User: The target is the HTH-type transcriptional regulator DmlR from Burkholderiales.

Target sequence: MGHLRVTATAGFGRKHVAPHAPGFLAANPQVQVSFDLTDRVVDLVREGFDLGVRIGSAIDADLVAVRLARNRRVVCASPAYLERHGTPRTLDDLARHQCLFITPSAGQPGSWSFRQKDRAVTVRVQGMLDCNDGELLHRWAREGLGLAWRSTWEIQAELARGELVTVLDEFALPDYDIRAVYAPQPHVPAKVRFFVDHLKQTYAAADYWTK

Starting minibinder sequence: DDDDDDDRRRRRVRRATLFLDDDDDDPEISLYLEFEDGTTELDARGEYTDENLPYFIRRMRRFL

Reply: Every structure and every effect on binding here is a computational prediction, not a measurement.

User: In round one, does mutating the binder's alanine 16 to methionine sacrifice binding strength?

Reply: Yes, predicted strength is sacrificed. Ala16, in the binder's first strand, hydrogen-bonds through its backbone to the target's Asp62. With methionine, the binder has no reliable placement, so crowding by the larger side chain is only a possible cause.

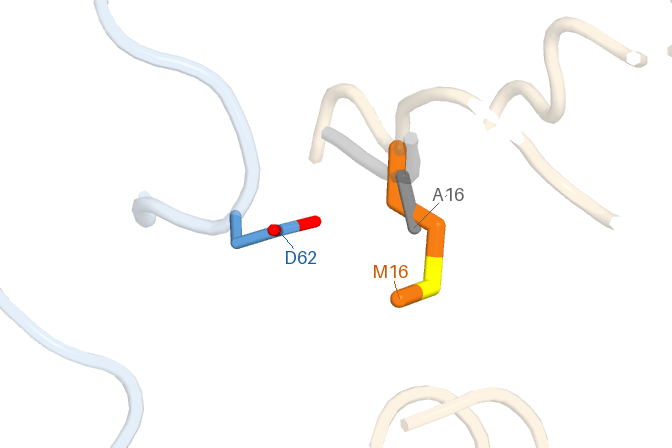
Alanine 16 to methionine, overlaid on the earlier pose, with the old side chain gray, the new one orange and the target's Asp62 blue. Only one of the repeated predictions is pictured each time, with dashes for its possible hydrogen bonds; a bond that most other predictions lack is treated as absent in the text.

User: Would the aspartate 21 to serine variant bind less well than the current lead?

Reply: Yes, it is predicted to bind less well. Asp21 ends the first strand and forms a salt bridge with the target's Arg67. The variant cannot be placed with confidence, perhaps because neutral serine cannot replace that charge pairing.

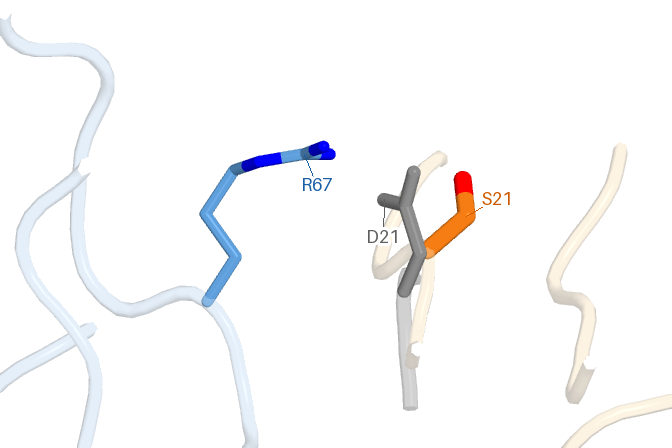
Aspartate 21 to serine, overlaid on the earlier pose beside the target's Arg67.

User: What happens to binding with phenylalanine 19 to tyrosine and methionine 60 to arginine?

Reply: Predicted binding gets weaker. The binder's Phe19 rests against the target's Ala65 and Arg179, while Met60, in the binder's helix, meets the target's Asp62, Leu63 and Pro184. Both mutations add polarity to hydrophobic contacts, but no dependable complex emerges, and either could be responsible.

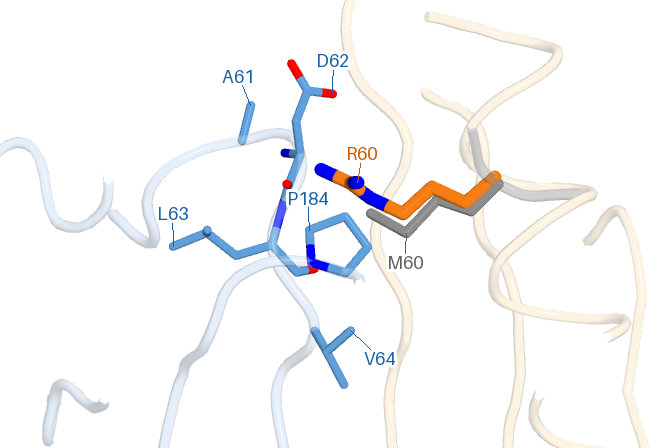
Methionine 60 to arginine, overlaid on the earlier pose near the target's Asp62, Leu63 and Pro184.

User: True or false: threonine 17 to isoleucine, leucine 20 to arginine and aspartate 22 to glutamate would boost affinity.

Reply: False; predicted affinity goes down. Originally, the binder's Thr17 grazes the target's Leu63 and Ala65, Leu20 lies against the target's Val64 and Val66, and Asp22 pairs with the target's Lys200. Charged arginine may suit those valines poorly, though the variant's placement is uncertain and no mutation is isolated.

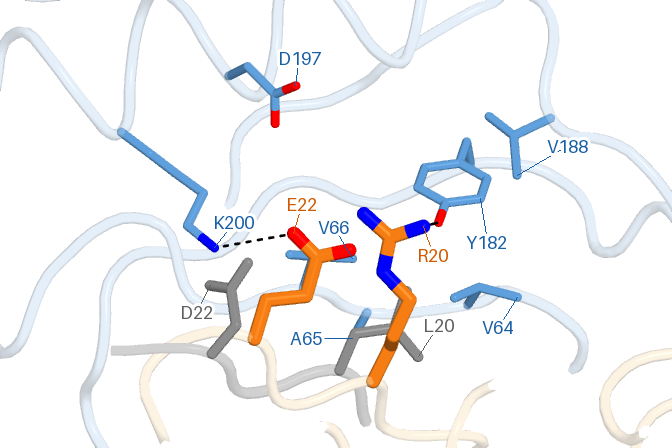
Leucine 20 to arginine and aspartate 22 to glutamate, near the target's Val64, Val66 and Lys200.

User: Does arginine 15 to serine sacrifice binding strength?

Reply: No, predicted strength improves greatly, and this becomes the current lead. At this first-strand position, arginine and serine both sit against the target's Ala61, so the contacts don't explain the gain. A short polar side chain may simply fit more easily beside that target loop.

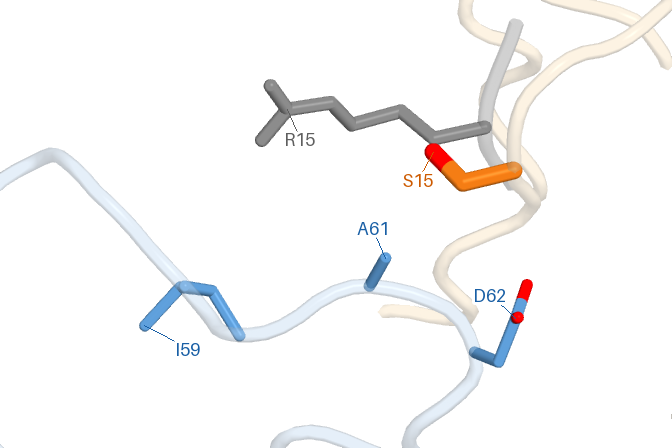
Arginine 15 to serine, beside the target's Ile59, Ala61 and Asp62.

User: Would a variant with aspartate 23 to glutamate, aspartate 24 to alanine and leucine 64 to lysine bind less well than the current lead?

Reply: Yes, far less well in the prediction. The binder's loop residues Asp23 and Asp24 form salt bridges with the target's Arg67 and Arg70, respectively. Glu23 only brushes Arg67, and Ala24 has no lasting contact. At the binder's tip, Lys64 hardly reaches the target's Asp62, where leucine rested. The lost salt bridges plausibly contribute, but the effects cannot be separated.

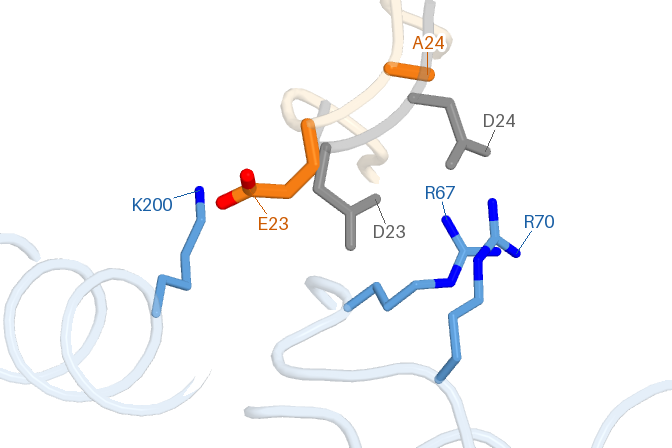
Aspartate 23 to glutamate and aspartate 24 to alanine, with the target's Arg67, Arg70 and Lys200.

User: What happens if we go with methionine 60 to valine?

Reply: Modelled binding gets much weaker. The binder's Met60 spans the target's Asp62, Leu63 and Pro184, whereas valine keeps only Pro184. A new contact between the binder's Leu64 and that proline does not compensate. Valine is also hydrophobic, so methionine's reach and flexibility seem to matter.

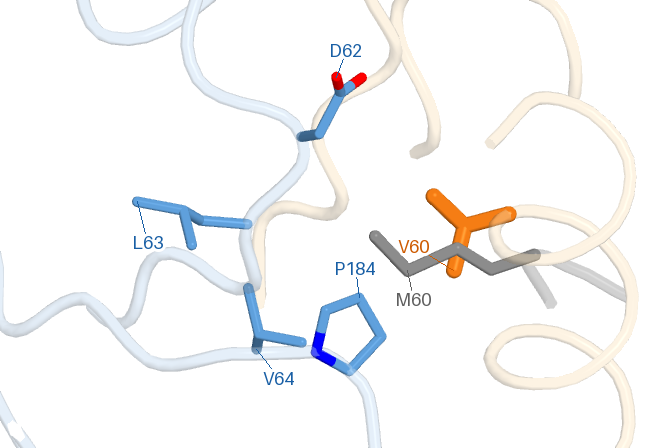
Methionine 60 to valine, with the target's Asp62, Leu63, Val64 and Pro184.

User: True or false: leucine 18 to phenylalanine with isoleucine 57 to leucine would boost affinity.

Reply: False; computed affinity drops sharply. The binder's Leu18 makes backbone hydrogen bonds with the target's Leu63 and Ala65 and leans on Val64 between them. Ile57, in the binder's helix, touches the target's Pro184. A bulky ring might disturb the strand pairing, but there is no trustworthy complex to confirm it.

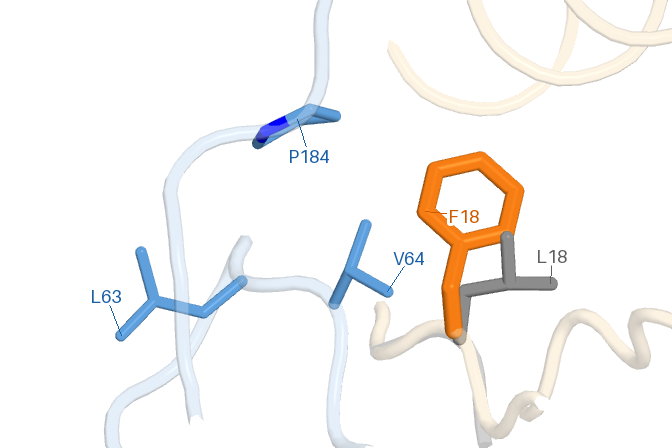
Leucine 18 to phenylalanine, near the target's Leu63, Val64 and Pro184.

User: In round nine, does aspartate 26 to threonine cost binding strength?

Reply: No, predicted strength is roughly preserved, and the current lead stays. Neither residue holds a contact with the target from this binder loop position, which probably explains why losing the charge matters little.

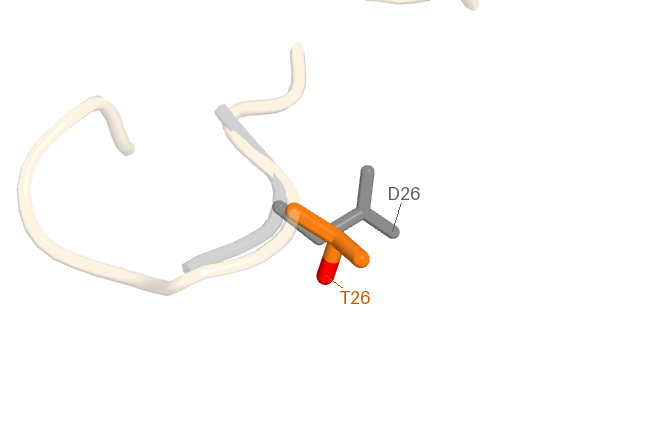
Aspartate 26 to threonine, with no target residue close enough to draw.

User: Would combining aspartate 25 to arginine, glutamate 34 to tyrosine and leucine 64 to isoleucine make it bind less well?

Reply: No, it is expected to bind better, and all three mutations enter the current lead. Binder positions 25, in the loop, and 34, in the second strand, make no persistent target contact before or after. Ile64 meets the target's Asp62 as leucine did.

Elsewhere, the binder's Ala16 switches its backbone-to-backbone hydrogen bond from the target's Asp62 to Leu63, and the binder's Thr17 gains a hydrogen bond to the backbone of the target's Ala61. The strand may be better seated, though no single mutation can be credited.

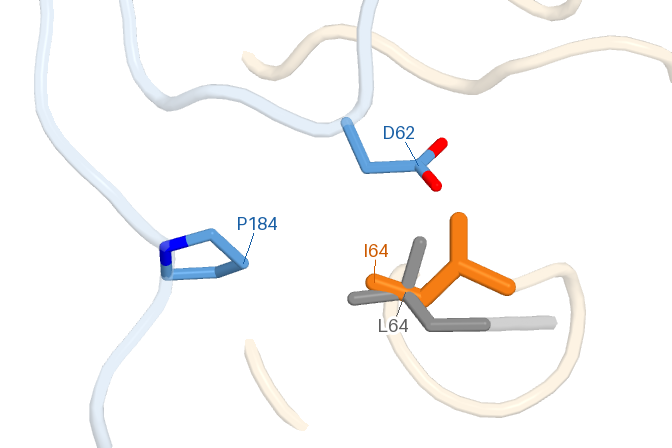
Leucine 64 to isoleucine, beside the target's Asp62 and Pro184.

User: What happens with serine 15 to asparagine, alanine 16 to glycine and arginine 61 to tyrosine?

Reply: Predicted binding weakens greatly. The binder's Ser15 hydrogen-bonds to the target's backbone at Asp60, while asparagine bonds at Ala61 instead. Gly16 loses the backbone pairing with the target's Leu63, and Tyr61 loses arginine's hydrogen bond to the backbone of the target's Pro184. The binder's Asp21 and Met60 also lose some packing, although its Pro54 gains contact with the target's Pro186. Flexible glycine may loosen the strand while tyrosine weakens the helix's hold.

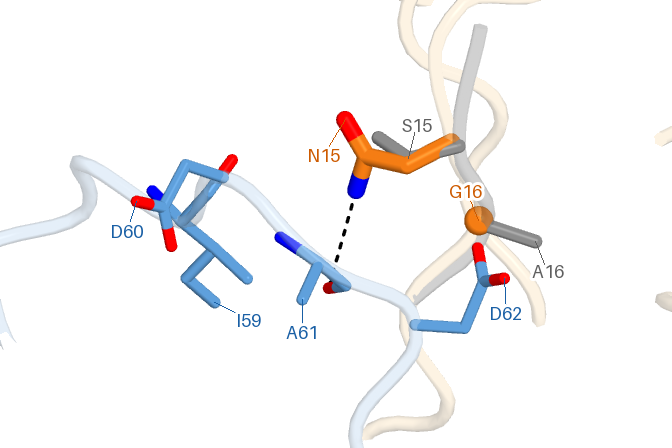
Serine 15 to asparagine and alanine 16 to glycine, along the target's Ile59 through Asp62.

User: True or false: alanine 16 to leucine, phenylalanine 19 to isoleucine and aspartate 21 to glutamate would raise affinity.

Reply: False; predicted affinity falls steeply. In the current lead, Ala16 bonds to the target's Asp62 and Leu63, Phe19 covers the target's Ile59, Ala65 and Arg179, and Asp21 pairs with the target's Arg67. The variant finds no convincing position. These mutations preserve charge and hydrophobic character, suggesting that shape matters somewhere along this strand.

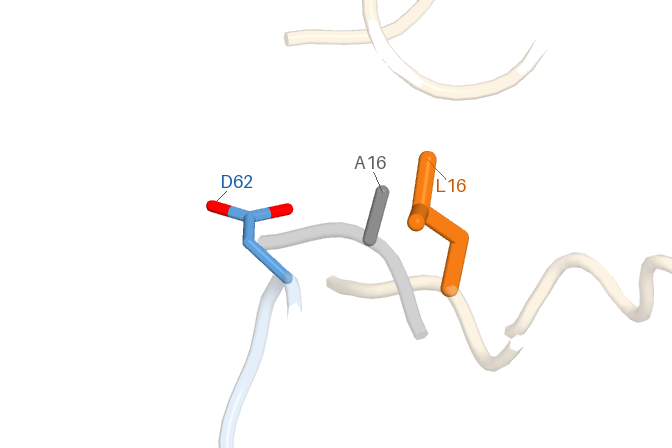
Alanine 16 to leucine, beside the target's Asp62.

User: Does aspartate 26 to threonine with isoleucine 57 to leucine sacrifice strength?

Reply: No, modelled strength improves, and both join the current lead. The binder's Thr26 still has no stable target contact, and Leu57 rests on the target's Pro184 as isoleucine did. Elsewhere, the binder's Asp21 gains a salt bridge with the target's Arg179. Threonine alone changed little in an earlier design, so leucine, which generally suits helices better, is the likelier contributor. That also casts suspicion on Phe18 in round eight.

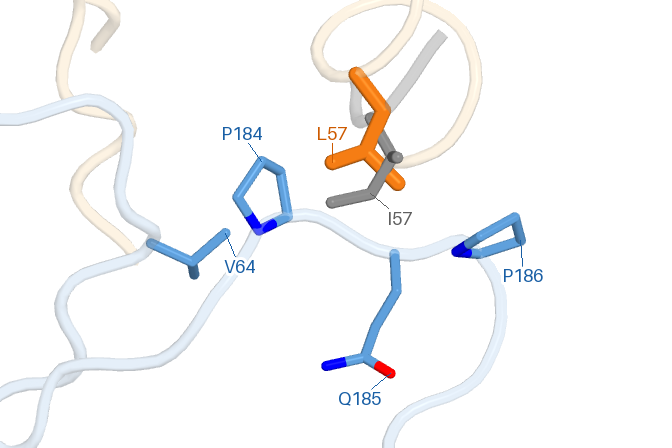
Isoleucine 57 to leucine, with the target's Val64, Pro184, Gln185 and Pro186.

User: Would a variant with alanine 16 to glutamate, phenylalanine 19 to lysine and leucine 20 to phenylalanine bind less well?

Reply: Yes, it is predicted to bind far less well. The original residues line the target's stretch from Asp62 to Arg67. Glutamate could be repelled by the target's Asp62 and lysine by its Arg179, while phenylalanine could crowd its valines. With no reliable bound structure, these remain guesses.

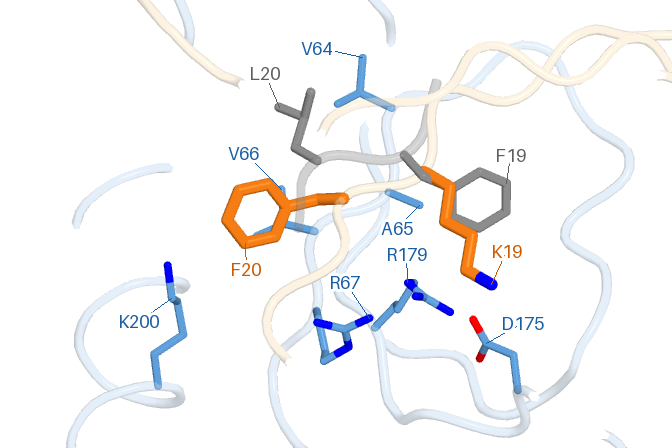
Leucine 20 to phenylalanine and phenylalanine 19 to lysine, overlaid on the earlier pose near the target's Val64, Ala65, Val66 and Arg179.

User: What happens if we go with leucine 20 to valine?

Reply: Very little; predicted binding is roughly unchanged, and the current lead keeps leucine. The binder's Val20 retains the backbone hydrogen bonds to the target's Ala65 and Arg67 and the contact with its Val66. Contact with the target's Val64 disappears, as does the bridge from the binder's Asp21 to the target's Arg179, so both seem dispensable here.

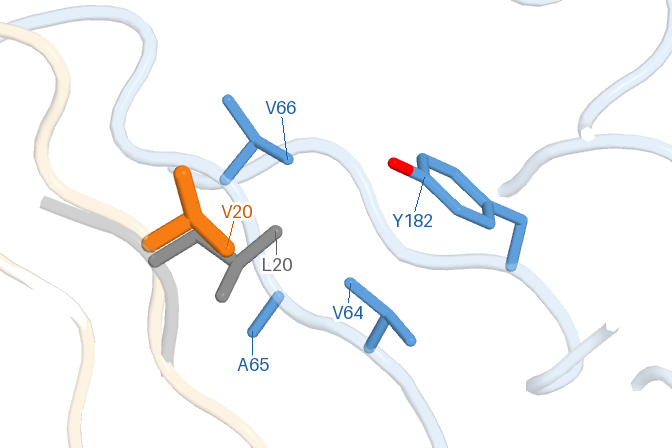
Leucine 20 to valine, with the target's Val64, Ala65, Val66 and Tyr182.

User: True or false: phenylalanine 19 to alanine, leucine 20 to methionine and aspartate 22 to tyrosine would boost affinity.

Reply: False; expected affinity goes far down. The binder's Ala19 loses the target's Ile59 and only skims its Ala65 and Arg179, while Met20 keeps leucine's contacts. Tyr22 trades the salt bridge with the target's Lys200 for packing against its Val66 and Lys200 and a hydrogen bond to its Asp197. The binder's Asp21 also loses its bridge to Arg179. The missing Phe19 ring and Asp22 charge are plausible causes, though neither is tested alone.

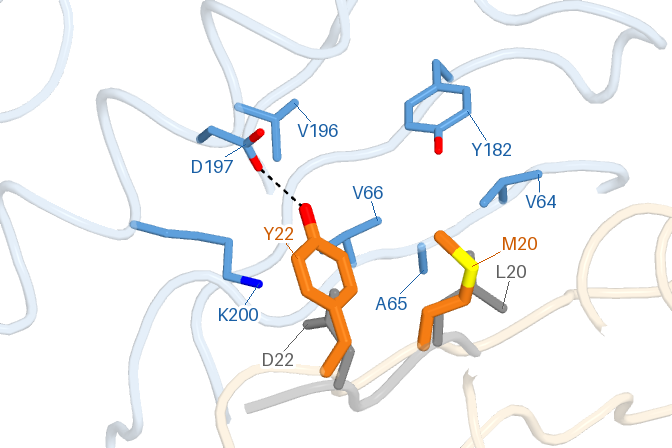
Leucine 20 to methionine and aspartate 22 to tyrosine, near the target's Val64, Val66, Asp197 and Lys200.

User: Which design comes out best overall?

Reply: The round thirteen design, predicted to bind far better than the start, with a confidently modelled interface. It carries Ser15, Arg25, Thr26, Tyr34, Leu57 and Ile64.

Final sequence: DDDDDDDRRRRRVRSATLFLDDDDRTPEISLYLYFEDGTTELDARGEYTDENLPYFLRRMRRFI

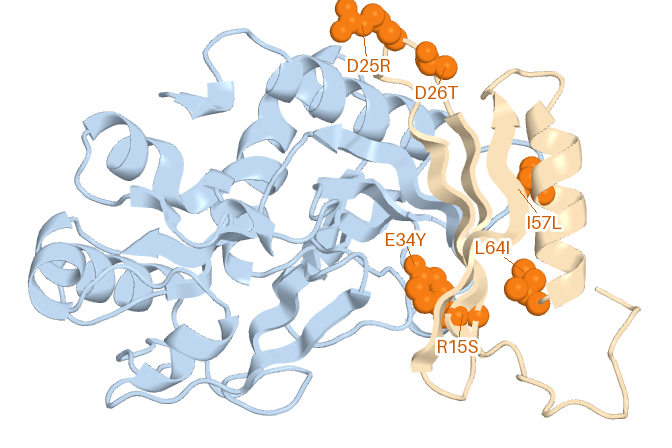
The whole final complex, with the target pale blue, the binder pale orange and the side chains that differ from the start as orange spheres.

User: What does this target want from a binder?

Reply: The predictions favor a strand whose backbone, at binder positions 16, 18 and 20, pairs with the target's Leu63, Ala65 and Arg67. Along it, they favor small residues at 15 and 16, leucine at 18, phenylalanine at 19, and leucine or valine at 20. Aspartates at 21 through 24 then complement the target's Arg67, Arg70, Arg179 and Lys200.

On the binder's helix, they favor leucine at 57 and a long hydrophobic side chain at 60 against the target's Pro184, with arginine at 61 bonding to that proline's backbone. The binder's Ile64 rests on the target's Asp62.

The clearest things to avoid are arginine at 15, methionine at 16, serine at 21 and valine at 60. Combined mutations also argue, less directly, against glycine at 16, a ring at 18, charges at the hydrophobic positions and removing the acids that face the target's basic residues.